Biochemist: A lone histidine is the only aromatic residue in this mostly helical site on a SAP domain-containing protein from Chloroflexota.

The target sequence is: MNIDKLLVECRSDDLAHALRELGLPVTGTKPQRIERLVQHHVGGGATSDILGALKPEDLRRAAKAIKFEGA

The starting minibinder, 81 residues long, is: SREVREAKKIIRDIGIENPDAIIVLLDLFQDDIDIFLQALAEVLVEEEPSESLFREIIEKVKNRVSEEDFERFLEFLEEAQ

Modelled complex:
Amino acid sequence: MNIDKLLVECRSDDLAHALRELGLPVTGTKPQRIERLVQHHVGGGATSDILGALKPEDLRRAAKAIKFEGA
Amino acid sequence: SREVREAKKIIRDIGIENPDAIIVLLDLFQDDIDIFLQALAEVLVEEEPSESLFREIIEKVKNRVSEEDFERFLEFLEEAQ
């Protein structure tokens, strides 16, 4: 599962926004926010719902950060 | 379907002019690969990118998915025409 790799690259405030959009508890540290989103996905939340809860600019920034270093 | 519509919105927000970013999205949708491939096919048909951009995206998808999933992608492209 690659979604946790994306969420690690998000800012904690971006994750708070996503949690709020999904109606999930917002409080906690960045790792706690990530775990909550991951558990939502494992529990059947569609990938599009989790990614769609991120602002487009936050998604683009995090996706760029995932790129592998040059070989 | 709702999942395909939402995936199409995400693909449009990223923009197909960014093929490397589209492939990052593909990797993120591995658990829902049929949804992503259908959404991408529909966006490609709707936006009518240049032949060179279209070919680049097709080749990148081919190199990242199984033969079975790639054949499914081609079927989605035909269905979206």
């Amino acid at each position: 599962m690659n979604i946790d790799k994306l969420l690690v690259e998000c800012r904690s405030d971006d994750l708070a926004h996503a949690l709020r959009e999904l109606g999930l508890p917002v409080t906690g540290t960045k790792p706690q926010r990530i775990e909550r989103l991951v558990q939502h996905h494992v529990g059947g939340g569609a990938t599009s719902d989790i990614l769609g809860a991120l602002k487009p600019e936050d998604l683009r920034r995090a996706a760029k950060a995932i790129k592998f270093e040059g070989a | 379907s709702r999942e395909v519509r939402e995936a199409k919105k995400i693909i449009r927000d990223i923009g197909i002019e960014n093929p490397d970013a589209i492939i990052v999205l593909l990797d993120l949708f591995q658990d829902d690969i049929d949804i992503f491939l259908q959404a991408l096919a529909e966006v490609l048909v709707e936006e009518e990118p240049s032949e060179s951009l279209f070919r680049e995206i097709i080749e990148k998808v081919k190199n990242r998915v199984s033969e079975e999933d790639f054949e499914r992608f081609l079927e989605f492209l035909e269905e979206a025409q």

How do they meet?

Structural biologist: Mainly through the binder's first two helices and the loop after them. All the structures and outcomes here are computed, not measured. Each mutant is compared with the parent, meaning the best design so far.

Biochemist: How does F29E alter the way the binder recognises the target?

Structural biologist: Predicted recognition worsens sharply. F29, on the binder's second helix, lies against target T47, S48 and L51, and with glutamate there is no reliable model of the complex. Replacing an aromatic ring with a charge beside a leucine is probably costly.

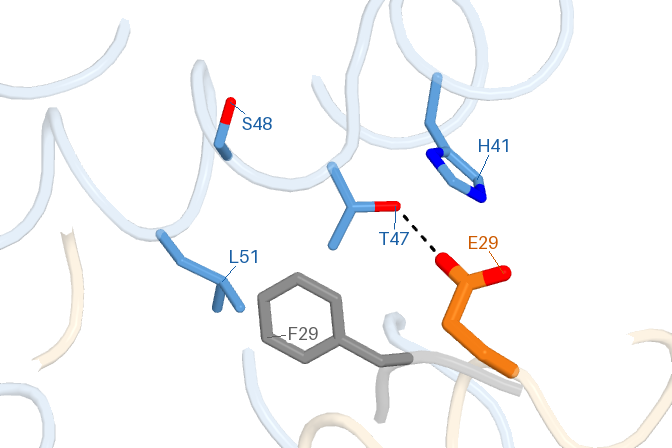
F29E, with the old side chain gray, the new one orange, and target H41, T47, S48 and L51 blue. Only one of the repeated predictions is pictured each time, with dashes for its possible hydrogen bonds; the text goes by what most predictions agree on, which may be fewer bonds.

Biochemist: How would binding shift if the binder took on L28D?

Structural biologist: It would be expected to weaken greatly. L28, also on the second helix, nestles against target N2, L6 and L51. The mutant has no convincing placement, presumably because aspartate is too short and too polar to cover those leucines.

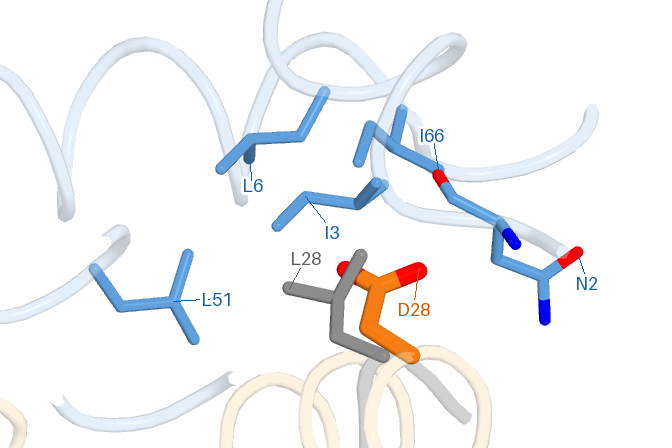
L28D laid onto the parent's pose, with target N2, I3, L6, L51 and I66.

Biochemist: With Q30E, is binding tightened or loosened?

Structural biologist: Tightened, by the look of the prediction. Q30, in the binder's loop, has no steady partner, whereas glutamate rests against target N2 and hydrogen-bonds to its backbone. A carboxylate is a good acceptor, and that gain seems to outweigh the lost contact between binder V24 and target I66. This mutant becomes the parent.

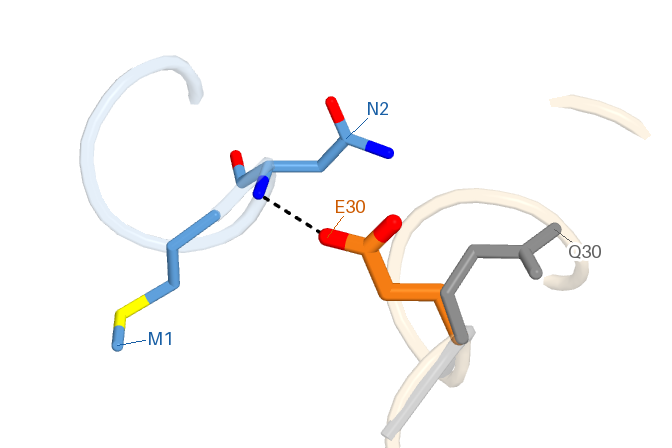
Q30E beside target M1 and N2.

Biochemist: Does I14T help, hurt, or make no difference?

Structural biologist: It hurts predicted binding. I14, on the binder's first helix, leans on target R60, and threonine leaves the docking uncertain. Arginine has a hydrocarbon stem beneath its charged tip, which isoleucine probably covers better than a smaller, more polar side chain can.

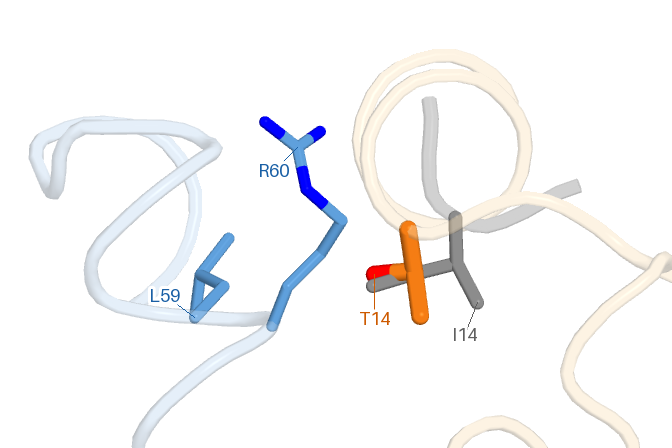
I14T with target L59 and R60.

Biochemist: If F29M were the only difference from the parent, would binding remain the same?

Structural biologist: No, it is predicted to drop steeply. The ring's fit against target T47, S48 and L51 gives way to an ill-defined complex. Methionine is hydrophobic too, so I infer that this spot needs the breadth or rigidity of phenylalanine as well as its nonpolar character.

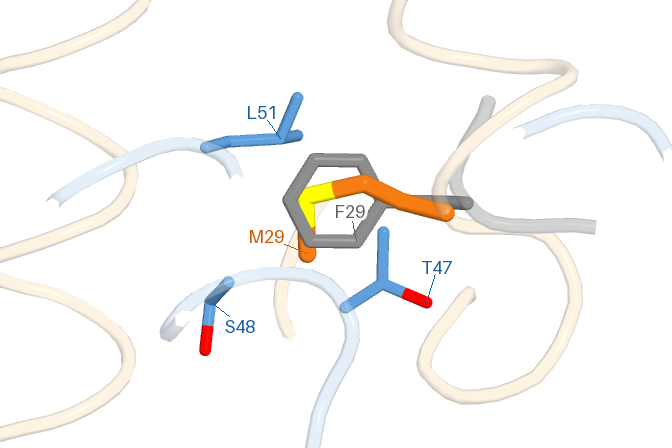
F29M with target T47, S48 and L51.

Biochemist: What does A7L do to recognition?

Structural biologist: It becomes much worse in the model. A7, on the binder's first helix, only grazes target S48, and the leucine mutant finds no dependable placement. So faint a contact doesn't explain the loss, though there may be no room for a larger side chain.

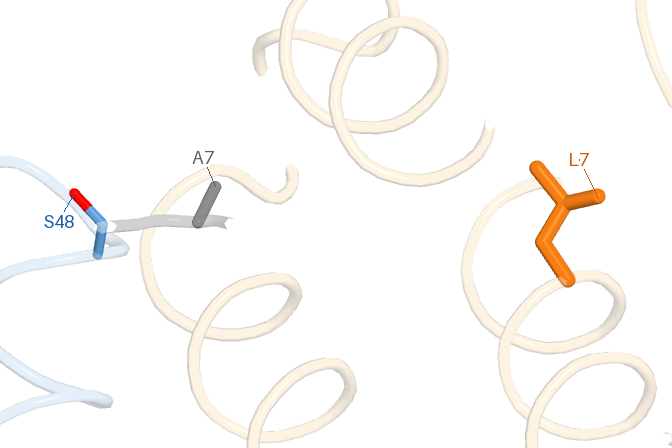
A7L overlaid on the parent's pose, near target S48.

Biochemist: How would binding shift with D31T?

Structural biologist: It would probably not shift, going by the prediction. D31, in the binder's loop, hydrogen-bonds to target H41, while threonine merely brushes H41 and T47. Binder E30 also stops resting against target N2. The bond to the histidine appears dispensable, but with nothing gained, the parent keeps D31.

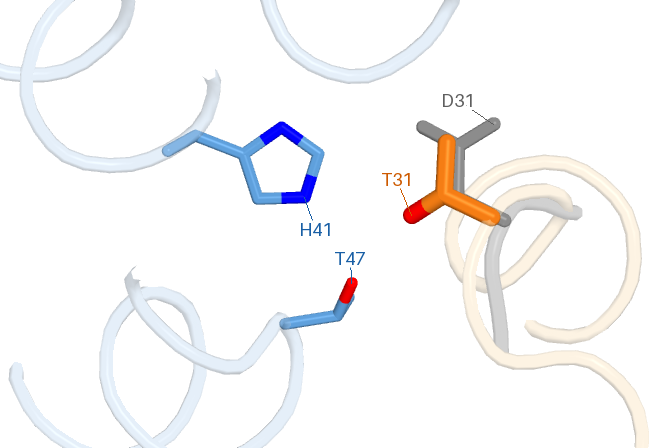
D31T with target H41 and T47.

Biochemist: Does D32H tighten or loosen binding?

Structural biologist: It loosens modelled binding severely. D32, in the same loop, hydrogen-bonds to both the backbone and the side chain of target T47. With histidine, no clear binding mode emerges. A compact carboxylate can accept bonds from an amide and a hydroxyl together, which the ring probably cannot reproduce.

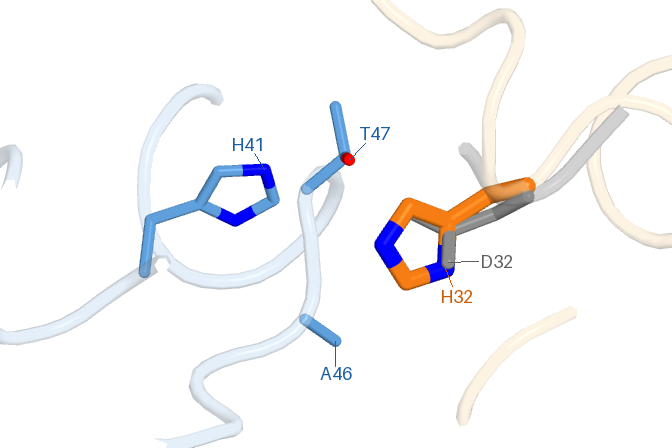
D32H superimposed on the parent's pose, with target H41, A46 and T47.

Biochemist: How do you rate E6K: helpful, harmful or neutral?

Structural biologist: Helpful, as computed. E6, on the binder's first helix, just skims target S48, but lysine forms a salt bridge with target D49. Reversing the charge plausibly turns repulsion near that aspartate into attraction. E6K joins Q30E in the parent.

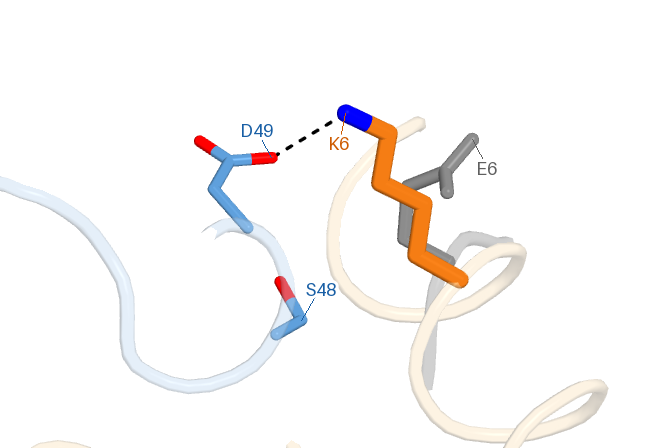
E6K with target S48 and D49.

Biochemist: If D32Y were the only change to this parent, would binding stay the same?

Structural biologist: No, a large decrease is predicted. Aspartate's hydrogen bonds to target T47 are again given up, and the mutant cannot be placed with confidence. Tyrosine and histidine both have polar groups, so their shared outcome suggests that small size, negative charge or both matter here.

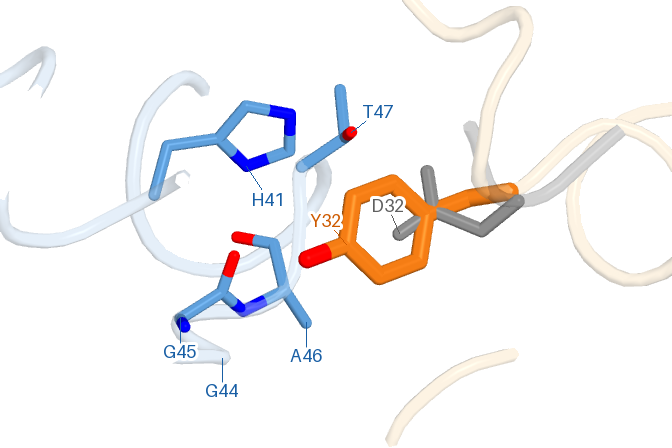
D32Y laid onto the parent's pose, with target H41, G44, G45, A46 and T47.

Biochemist: How does A21L alter recognition?

Structural biologist: Predicted recognition improves greatly. A21, on the binder's second helix, makes no lasting contact, whereas leucine reaches target A63, K64 and K67. Binder D20 also gains a salt bridge to target K67, and binder V24 settles against that same lysine. Leucine probably fills a gap lined by the alanine and the lysine stems. A21L is carried forward.

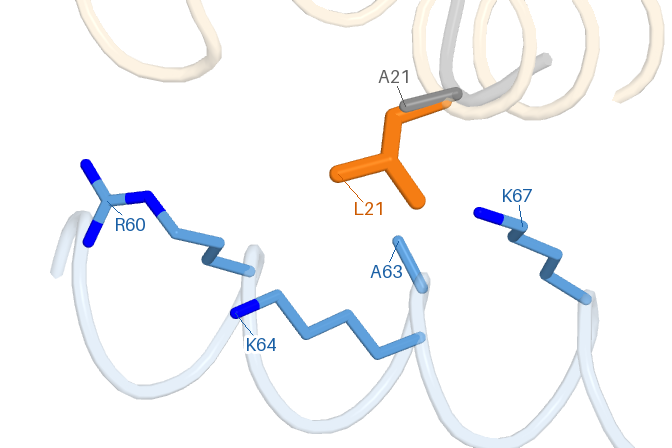
A21L with target R60, A63, K64 and K67.

Biochemist: How would binding shift if the binder took on E30F?

Structural biologist: It would likely weaken, according to the model. In the parent's loop, E30 sits against target N2 and hydrogen-bonds to its backbone and side chain. Phenylalanine cannot make those bonds and finds no steady contact of its own, so this spot seems to reward polar pairing over bulk.

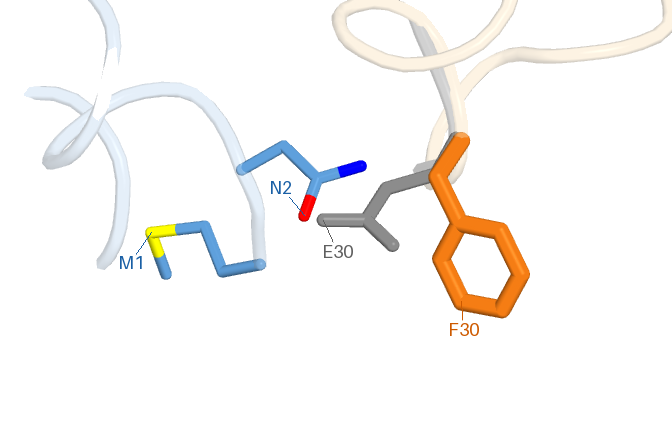
E30F beside target M1 and N2.

Biochemist: With D31R, is binding tightened or loosened?

Structural biologist: Seemingly neither, in the prediction. Aspartate's hydrogen bond to target H41 is replaced by an arginine that lies against H41 and bonds to the backbone of target H41 and G45. Binder I14 gains a backbone hydrogen bond to target R60, but binder E30 loses its packing against target N2 and its bond to that backbone. These changes may cancel, and D31 stays.

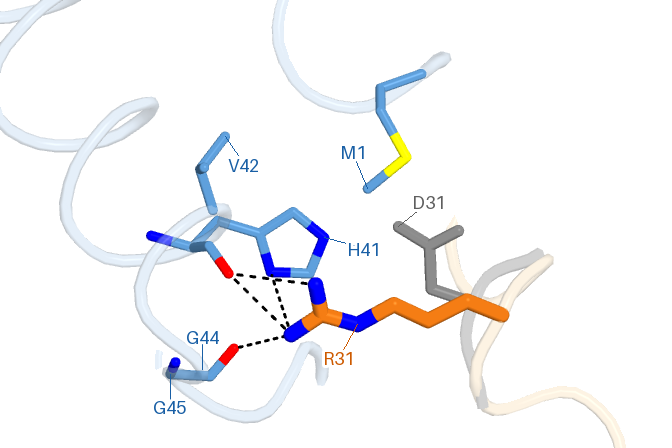
D31R with target M1, H41, V42, G44 and G45.

Biochemist: Does L25R help, hurt, or leave things as they are?

Structural biologist: It hurts predicted binding badly. L25, on the binder's second helix, makes only glancing contact with target L51 and L59, yet the arginine mutant has no trustworthy docking. Those contacts alone don't account for it. Arginine may bring charge into a hydrophobic area or disturb the binder's own packing.

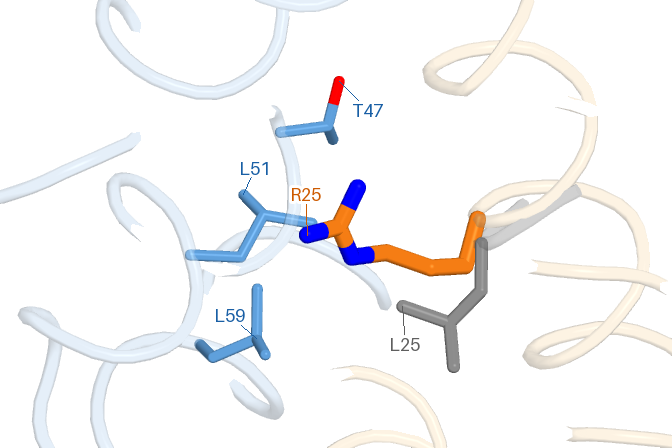
L25R overlaid on the parent's pose, with target T47, L51 and L59.

Biochemist: With L28H as the only difference, would binding remain the same?

Structural biologist: No, it is expected to fall a long way. Like leucine, histidine touches target N2 and L6, but it trades target L51 for I66, and binder D31 loses its hydrogen bond to target H41. Together with L28D, this suggests that a polar group is a poor match for the target's leucines, even when it can reach them.

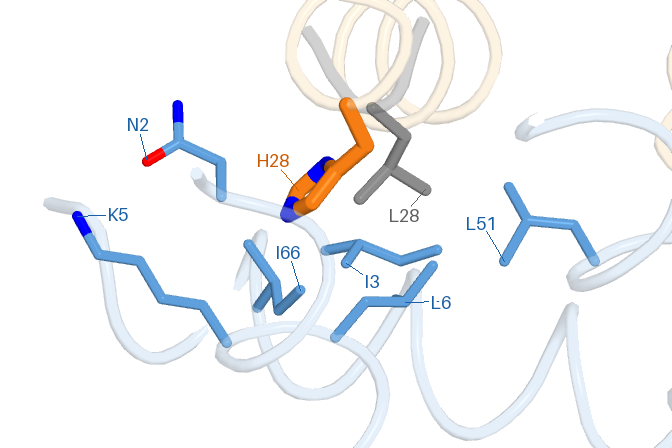
L28H with target N2, I3, K5, L6, L51 and I66.

Biochemist: How does D27H affect recognition?

Structural biologist: Modelled recognition is essentially unchanged. D27, on the binder's second helix, hydrogen-bonds to target N2 through its own backbone, and histidine does the same. That is probably why the side chain matters little. The parent retains D27.

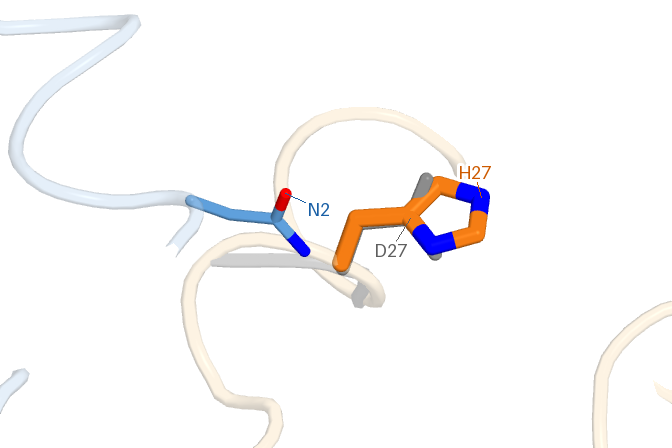
D27H beside target N2.

Biochemist: How would binding shift with V24A?

Structural biologist: It is predicted to weaken greatly. V24, on the binder's second helix, fits against target A63, I66 and K67, while alanine holds no steady contact. Binder L21 also loses target K67, binder E30 its bond to the backbone of target N2, and binder D31 its bond to target H41. Valine's bulk may therefore help seat both helix and loop.

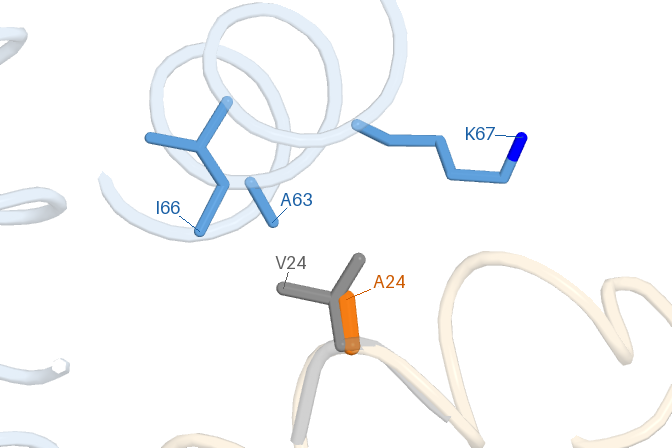
V24A with target A63, I66 and K67.

Biochemist: Which design comes out best overall?

Structural biologist: The one carrying E6K, A21L and Q30E. It is predicted to bind far better than the starting design, and its interface is modelled with confidence.

Its sequence is: SREVRKAKKIIRDIGIENPDLIIVLLDLFEDDIDIFLQALAEVLVEEEPSESLFREIIEKVKNRVSEEDFERFLEFLEEAQ

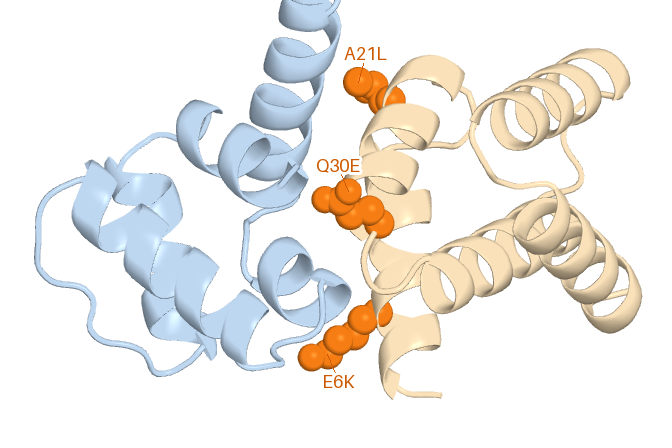
The whole final complex, with the target pale blue, the binder pale orange, and the side chains from E6K, A21L and Q30E as orange spheres.

Biochemist: So what does this target want from a binder?

Structural biologist: The predictions favor a hydrophobic face on the binder's second helix. That means leucine at 28 and phenylalanine at 29 around target L51, with leucine at 21 and valine at 24 around target A63 and K67. On the first helix, they favor isoleucine at 14 against target R60. Binder I10 also contacts target L51, though no mutant tests it.

Around that face, they favor matched polar partners: lysine at binder position 6 for target D49, glutamate at 30 for target N2, and aspartate at 32 for target T47. Binder positions 27 and 31 tolerate the substitutions tried.

In the binder, they argue against polar or charged replacements at 14, 25, 28 and 29, methionine at 29, and aromatic rings at 30 and 32. Size has to suit each position: leucine is favored over alanine at 21 and valine over alanine at 24, but alanine over leucine at 7.